Q: The target is an acyl-CoA thioester hydrolase from Desulfovibrionales: MPKLSENFPQPEVWHKHKVFYGETDAMGVVYYANYLKWFEIARNTYISQQGLTYSEIEAKGVFLPVREAHCRYYKPAHFDEIIYIRAAISEWKRASFKFIYEITNYEKSIVLALGYTVHPCVDKKGKPIAVPSWLKQACTIT

The starting nanobody, numbered sequentially like the target, is: DVQLQASGGGSVQAGGSLRLSCVASQNISSFKNVGWYRQVPGSQRERVALIVEDDTFYAGSVEGRFTISRDNAKNSIYLQMNNLKPEDSAVYYCRAHSSRPYWGQGTQVTVSS

Here is the predicted structure of the unmutated complex.
């Protein structure tokens, strides 16, 4: 069983989520694809913590689609459980960056899932562009 | 730890101006993410203005009326507020962000009709 990372990248967020009935199958176990939605929610919380909105980033001509998503499931989440989604940016490349995620139980004592997403920076037409300095600086310790 | 001291609030009539100041306890030239937020009792704290590196961002409700600036030599962050409206009344907090946010104690702005 994996442990919570002790050297998780900073800044980080912990997004609290209560599992809804609509996220589960008939057995009360969360359907695997909903973990990717939880990753998205955590990214929104992360960006908000930096003082930005996705609308403002897009207004500057920068778009951040998902090129890769990966989730590994260790223990199921169940209806009506409270979980945490931990998120941070772990890597910056010239034209992309990577979020990593740890999903835990309420006590933050058990890892339920681990994952990552990779985000190219693109213009409105989908062409790759360099990660803007201001975006990187908003999200890093300097 | 960084300590931030906000000042410059007060009461003004609608259409008036105020300049808020935020002085840091240490050199803030390395903080690339600084800003001003405001809060009305019972509401969430909202971002008003932000500087990230050389770029500025404003809440739509204040764009064209407010100007954020910084003076690294004075360890200070400023908010020039022009053409003030009653809905701008709030406690204003300065913020400097690195690995985590640091907040000033707030300064009250009250705009009367």
């Amino acid at each position: 069983m994996p442990k919570l990372s002790e050297n998780f990248p900073q800044p980080e967020v912990w997004h609290k989520h209560k599992v809804f009935y609509g996220e589960t199958d008939a057995m009360g176990v969360v359907y695997y694809a909903n973990y990717l939605k939880w990753f998205e929610i955590a990214r929104n919380t992360y960006i908000s913590q930096q003082g930005l909105t996705y609308s403002e980033i897009e207004a500057k001509g920068v778009f951040l689609p998902v090129r890769e998503a990966h989730c590994r499931y260790y223990k199921p989440a169940h209806f009506d459980e409270i979980i945490y989604i931990r998120a941070a940016i772990s890597e910056w490349k010239r034209a992309s960056f990577k979020f990593i995620y740890e999903i835990t139980n309420y006590e933050k004592s058990i890892v339920l899932a681990l994952g990552y997403t990779v985000h190219p920076c693109v213009d409105k037409k989908g062409k790759p562009i360099a990660v803007p300095s201001w975006l990187k600086q908003a999200c890093t310790i300097t | 730890d960084v300590q931030l001291q906000a000042s410059g609030g007060g009461s003004v009539q609608a259409g008036g101006s105020l300049r808020l100041s935020c002085v840091a306890s240490q050199n803030i030239s390395s903080f690339k993410n600084v800003g001003w937020y405001r809060q009305v009792p019972g509401s969430q704290r909202e971002r008003v203005a932000l500087i990230v590196e050389d770029d500025t961002f404003y809440a739509g409700s204040v764009e064209g009326r407010f100007t954020i600036s910084r003076d690294n030599a004075k360890n200070s962050i400023y908010l020039q507020m022009n053409n003030l409206k009653p809905e701008d009344s709030a406690v204003y907090y300065c913020r400097a962000h690195s690995s985590r946010p640091y907040w000033g104690q707030g300064t009250q702005v009250t705009v009367s009709s």

A: All structures here are models, so every effect on binding is a prediction, not a measurement.

Q: The first substitution is proline 101 to isoleucine in the binder's CDR3, where the proline makes no lasting contact. Might this variant be expected to bind more poorly?

A: No; it is predicted to bind far better, and it becomes the working design. Ile101 only grazes the target's Gln49, too little to explain the gain. Removing proline's backbone constraint may let the loop settle differently.

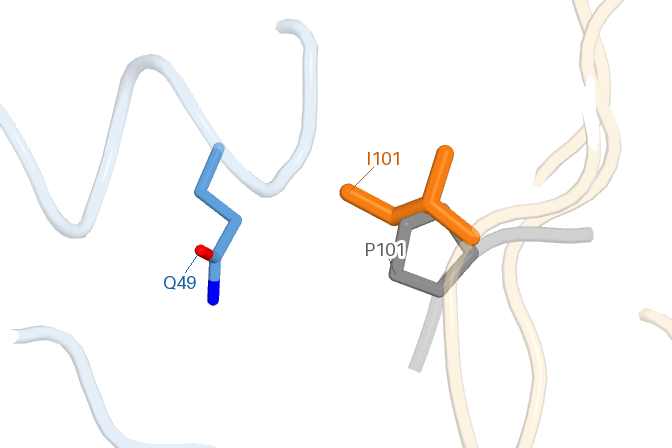
Proline 101 to isoleucine beside the target's Gln49, with the old side chain gray, the new one orange and the target blue. Only one of the repeated predictions is pictured each time, with dashes for its possible hydrogen bonds; the description keeps to bonds found in a majority of the models.

Q: The binder's Lys32 in CDR1 brushes the target's Gln137, Asp55 in CDR2 forms a salt bridge with Lys60 and rests on Trp134, and His97 in CDR3 hydrogen-bonds to Gln50. How is binding affected by lysine 32 to asparagine, aspartate 55 to glutamate and histidine 97 to lysine?

A: Positively, the models say, and all three carry forward. Asn32 hydrogen-bonds to Gln137, Glu55 keeps both contacts, and Lys97 reaches the backbone of Ala138 as well as Gln50. The added hydrogen bonds plausibly help, though no single substitution can be credited.

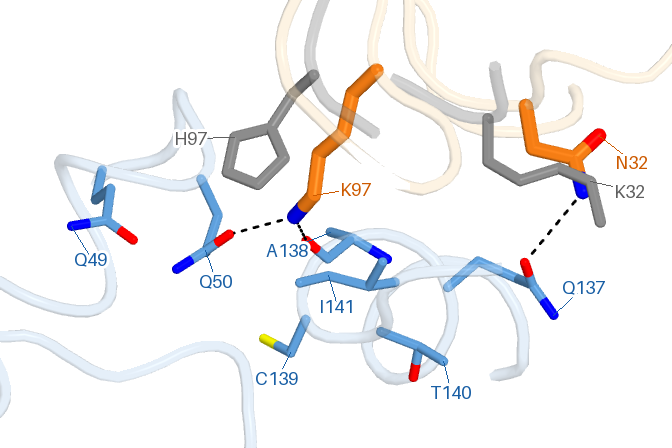
Histidine 97 to lysine and lysine 32 to asparagine, with target residues including Gln50, Gln137 and Ala138.

Q: The binder's Glu53 in CDR2 lies against the target's Ser133, Trp134 and Gln137, hydrogen-bonding to Ser133 and the Trp134 backbone. Glu55 pairs with Lys60, and Arg95 in CDR3 bonds to the Gln49 backbone. Do glutamate 53 to threonine, glutamate 55 to phenylalanine and arginine 95 to serine sacrifice binding strength?

A: Yes, predicted strength falls sharply, and the working design stays. No reliable pose emerges, perhaps because three charged anchors disappear at once.

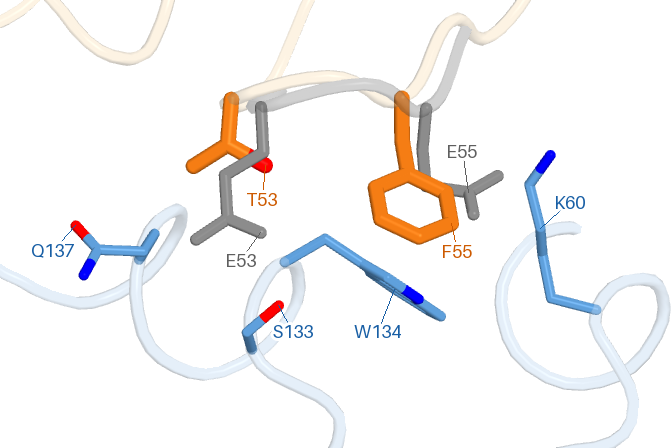
Glutamate 53 to threonine and glutamate 55 to phenylalanine near the target's Lys60, Ser133, Trp134 and Gln137.

Q: In CDR2, Phe57 nestles among the target's Leu52, Glu56, Lys60 and Trp134, while Tyr58 skims Glu56. Should phenylalanine 57 to leucine with tyrosine 58 to glutamate be considered a downgrade?

A: Yes, a predicted downgrade, so it is dropped. Leu57 misses Trp134, and the binder's Leu50 loses the target's Leu52. Leucine probably fills this site less well than an aromatic ring, but Glu58 might also be repelled by Glu56, which it still skims.

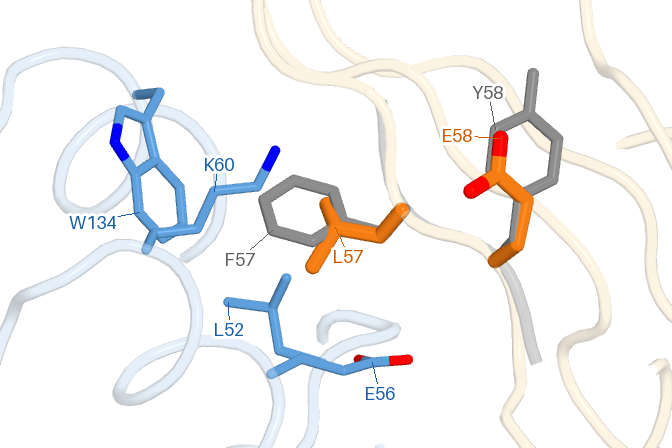
Phenylalanine 57 to leucine and tyrosine 58 to glutamate with the target's Leu52, Glu56, Lys60 and Trp134.

Q: Could tyrosine 58 to glutamine alone boost binding, given that tyrosine's faint contact with the target's Glu56?

A: No, predicted binding stays about level, and Tyr58 remains. Glutamine makes the same marginal contact, suggesting that the ring contributes little here.

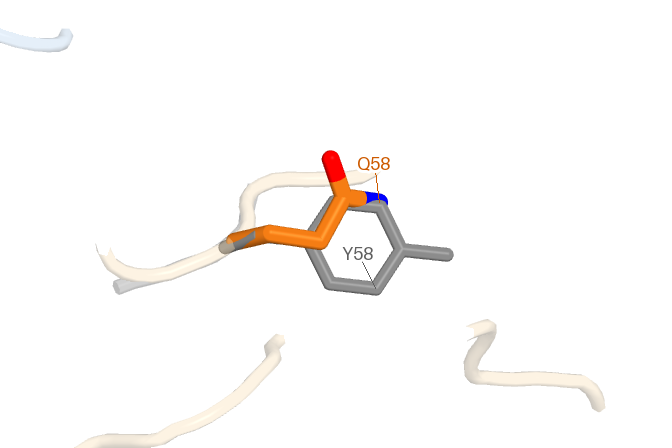
Tyrosine 58 to glutamine, with no target residue close enough to be drawn.

Q: The binder's Glu55 engages the target's Lys60 and Trp134, and Ile101 grazes Gln49. Might glutamate 55 to proline with isoleucine 101 to leucine be expected to bind more poorly?

A: Yes, poorer binding is expected, and neither is kept. Pro55 lies against both target residues but cannot form the salt bridge. Leu101 makes no lasting contact, and the binder's Val52 slips off Gln137. The lost charge pair is a likely cause, though not an isolated one.

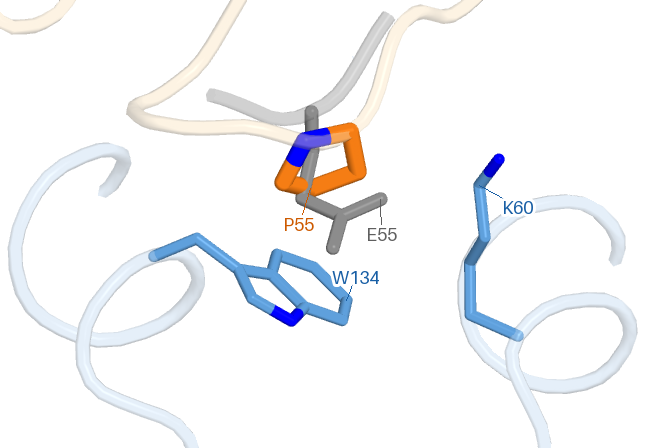
Glutamate 55 to proline beside the target's Lys60 and Trp134.

Q: The binder's Val52 in CDR2 sits against the target's Trp134, Gln137 and Ala138. How is binding affected by valine 52 to tyrosine?

A: Very negatively, by prediction, so valine stays. The variant finds no convincing placement. Valine already lies close to this target helix, and tyrosine is probably too bulky for the space.

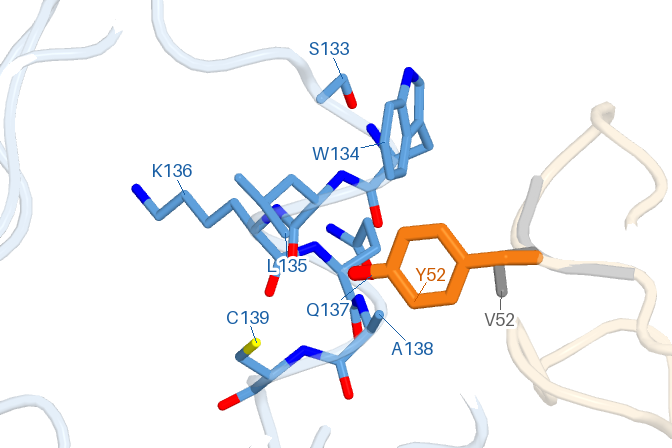
Valine 52 to tyrosine, overlaid on the earlier design's pose, against the target's Ser133 through Cys139.

Q: In CDR3, Arg95 hydrogen-bonds to the target's Gln49 backbone, and Ser98 lightly touches Ile141 and Thr142. Do arginine 95 to lysine and serine 98 to alanine sacrifice strength?

A: No, predicted strength improves, giving a new working design. Lys95 loses the hydrogen bond and merely brushes Gln50, while Ala98 keeps serine's light contacts. Elsewhere, Glu55 gains packing against Lys60 and Leu50 loses the target's Leu52. These contacts do not readily explain the gain.

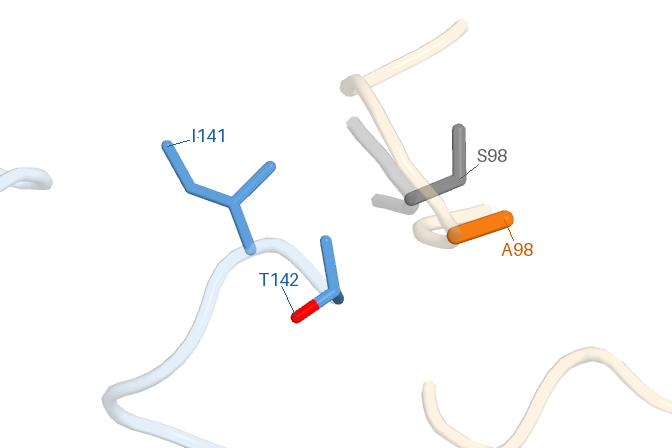
Serine 98 to alanine beside the target's Ile141 and Thr142.

Q: The binder's Val52 still meets the target's Trp134, Gln137 and Ala138, and Tyr58 skims Glu56. Would valine 52 to leucine with tyrosine 58 to histidine count as a downgrade?

A: No, essentially a lateral move in the models, and it is not adopted. The new leucine trades Gln137 for the target's Leu52, which the binder's Leu50 also regains. His58 remains peripheral. Position 52 seems to accept a slightly larger aliphatic side chain.

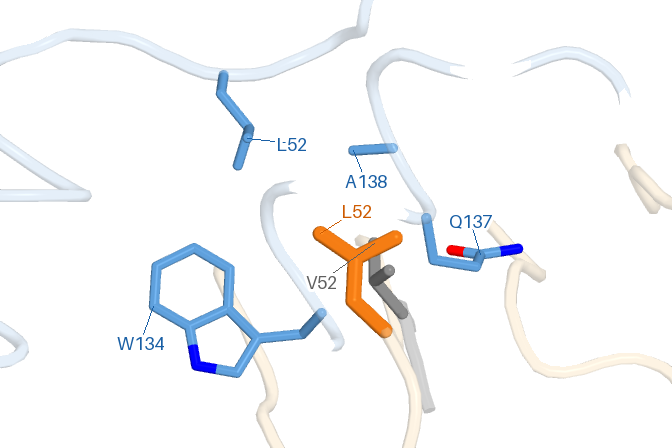
Valine 52 to leucine among the target's Leu52, Trp134, Gln137 and Ala138.

Q: The binder's Asn32 now rests against the target's Gln137, and Leu50 in CDR2 against Gly51. Could asparagine 32 to threonine and leucine 50 to alanine boost binding?

A: No, they likely reduce it greatly, and both are discarded. The models settle on no dependable pose. Alanine may leave a gap over Gly51, which has no side chain to fill it, or threonine may suit Gln137 poorly.

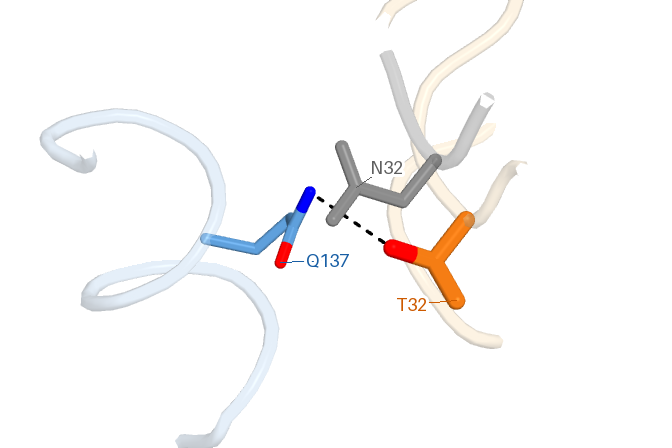
Asparagine 32 to threonine near the target's Gln137.

Q: The binder's Glu55 pairs with the target's Lys60 and leans on Trp134, Tyr58 skims Glu56, and Ser99 in CDR3 grazes Ile141. Might glutamate 55 to arginine, tyrosine 58 to tryptophan and serine 99 to valine be expected to bind more poorly?

A: Yes, far poorer binding is expected, leaving the working design unchanged. There is no trustworthy pose to inspect. A positive charge facing Lys60 is one suspect, but the other substitutions could contribute.

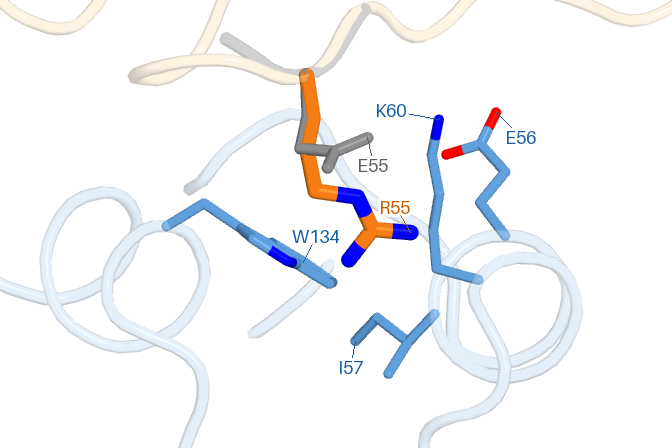
Glutamate 55 to arginine, overlaid on the earlier design's pose, near the target's Glu56, Ile57, Lys60 and Trp134.

Q: The binder's Glu53 hydrogen-bonds to the target's Ser133 and Trp134 backbone, Lys97 now bonds to the backbones of Ala138 and Thr140, and Arg100 in CDR3 brushes Ile141. How is binding affected by glutamate 53 to aspartate, lysine 97 to arginine and arginine 100 to isoleucine?

A: Negatively, with a large predicted loss, so none is retained. Asp53 keeps its bond to Ser133 but loses the one to Trp134. Arg97 exchanges Thr140 for Gln50, and Ile100 has no stable partner. Aspartate's shorter reach may matter, although the causes cannot be separated.

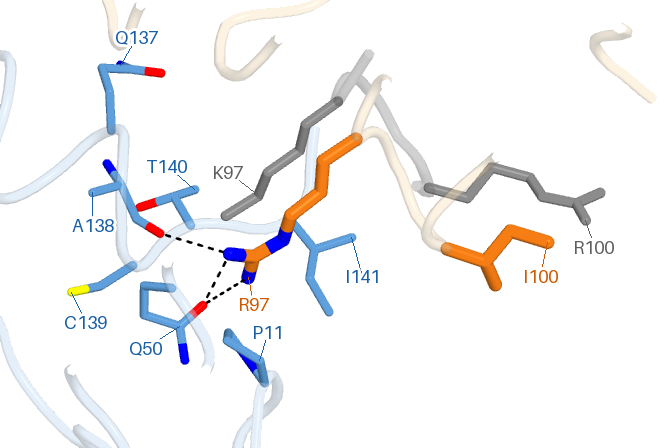
Lysine 97 to arginine and arginine 100 to isoleucine, with target residues including Gln50, Ala138, Thr140 and Ile141.

Q: The binder's Phe57 contacts the target's Leu52, Glu56, Lys60 and Trp134. Does phenylalanine 57 to proline sacrifice strength?

A: Yes, a great deal of predicted strength, and phenylalanine stays. No credible pose is found. Proline probably leaves the ring's site unfilled and may also distort the binder's backbone.

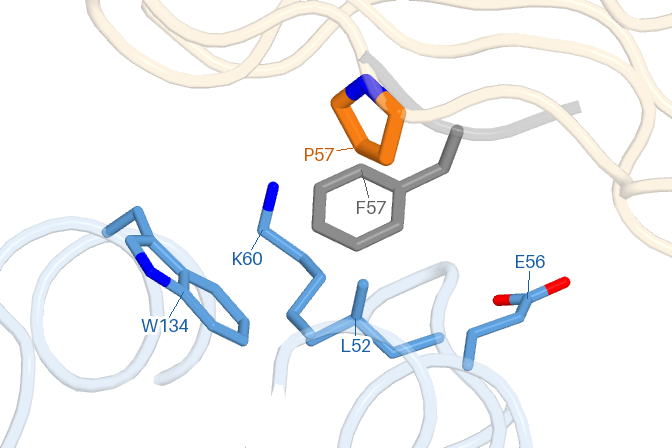
Phenylalanine 57 to proline among the target's Leu52, Glu56, Lys60 and Trp134.

Q: The binder's Asn33 in CDR1 just reaches the target's Ala138, and Lys95 brushes Gln50. Should asparagine 33 to glycine with lysine 95 to arginine be considered a downgrade?

A: No, a predicted upgrade, and it becomes the working design. Arg95 restores the hydrogen bond to the Gln49 backbone. Gly33 holds no contact itself, but neighboring Asn32 gains packing against Ile141 and hydrogen bonds to Thr142's side chain and backbone. Glycine may give CDR1 freedom to shift, though its effect is not isolated.

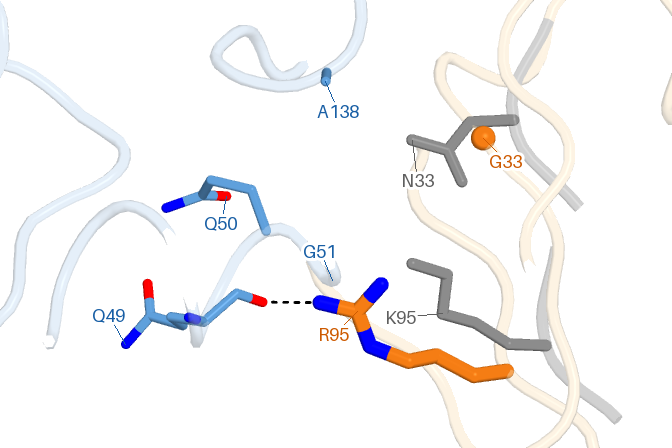
Lysine 95 to arginine and asparagine 33 to glycine with the target's Gln49, Gln50, Gly51 and Ala138.

Q: With the binder's Glu55 against the target's Lys60 and Trp134, and Arg95 bonded to Gln49, could glutamate 55 to arginine and arginine 95 to asparagine boost binding?

A: No, they likely weaken it substantially, and neither carries forward. Arg55 keeps only Trp134, Asn95 has no persistent contact, and Asn32 loses Ile141 and the Thr142 backbone. Charge reversal beside Lys60 and a shorter reach at 95 are both plausible causes.

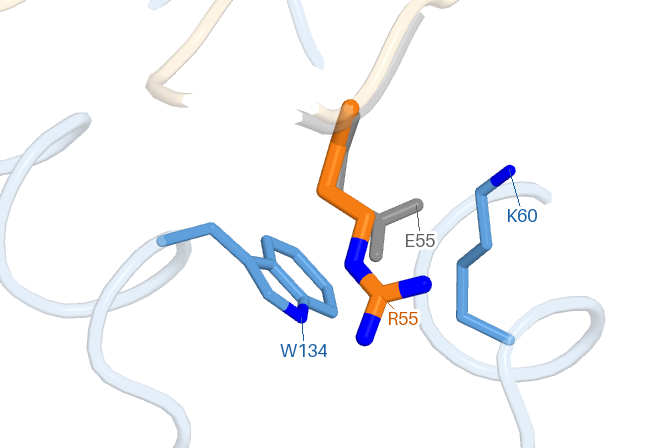
Glutamate 55 to arginine beside the target's Lys60 and Trp134.

Q: Which design is best overall?

A: The working design that took on Gly33 and Arg95, predicted to bind far better than the start: DVQLQASGGGSVQAGGSLRLSCVASQNISSFNGVGWYRQVPGSQRERVALIVEDETFYAGSVEGRFTISRDNAKNSIYLQMNNLKPEDSAVYYCRAKASRIYWGQGTQVTVSS

It differs from the start at Asn32, Gly33, Glu55, Lys97, Ala98 and Ile101, and its interface is modeled with confidence.

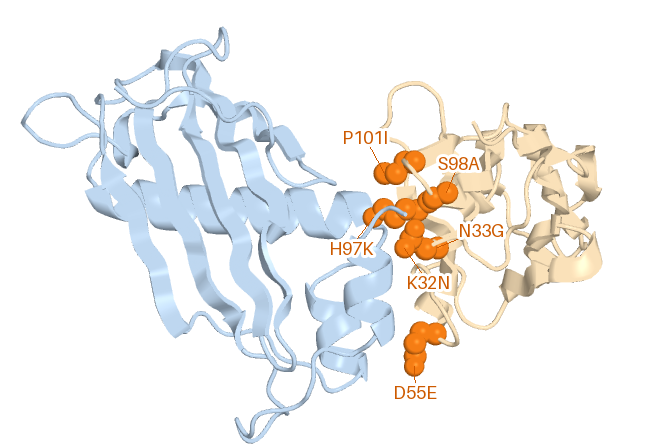
The final complex, with the target pale blue, the binder pale orange and side chains that differ from the start as orange spheres.

Q: What does this target want from a binder?

A: The predictions favor a nonpolar CDR2 core: aromatic Phe57 between the target's Leu52 and Trp134, valine or leucine at 52, and Leu50 over Gly51. Around it, they favor the binder's Glu53 reaching Ser133 and the Trp134 backbone, an acid at 55 facing Lys60, and framework Arg47, never varied, pairing with Glu56.

They also favor long, positive side chains at binder positions 95 and 97, near the target's Gln49, Gln50 and Ala138. The binder's Asn32, next to Gly33, bonds to Gln137 and the target's tail, where the backbones of Ala98 and Ser99 also hold Thr142. Isoleucine is preferred to proline at 101 despite little contact, while position 58 tolerates glutamine or histidine.

The clearest things to avoid are tyrosine at 52 and proline at 57. Losing the acid at 55 or shortening the side chains at 50, 53 or 95 also looks unfavorable, though that evidence comes only from combined substitutions.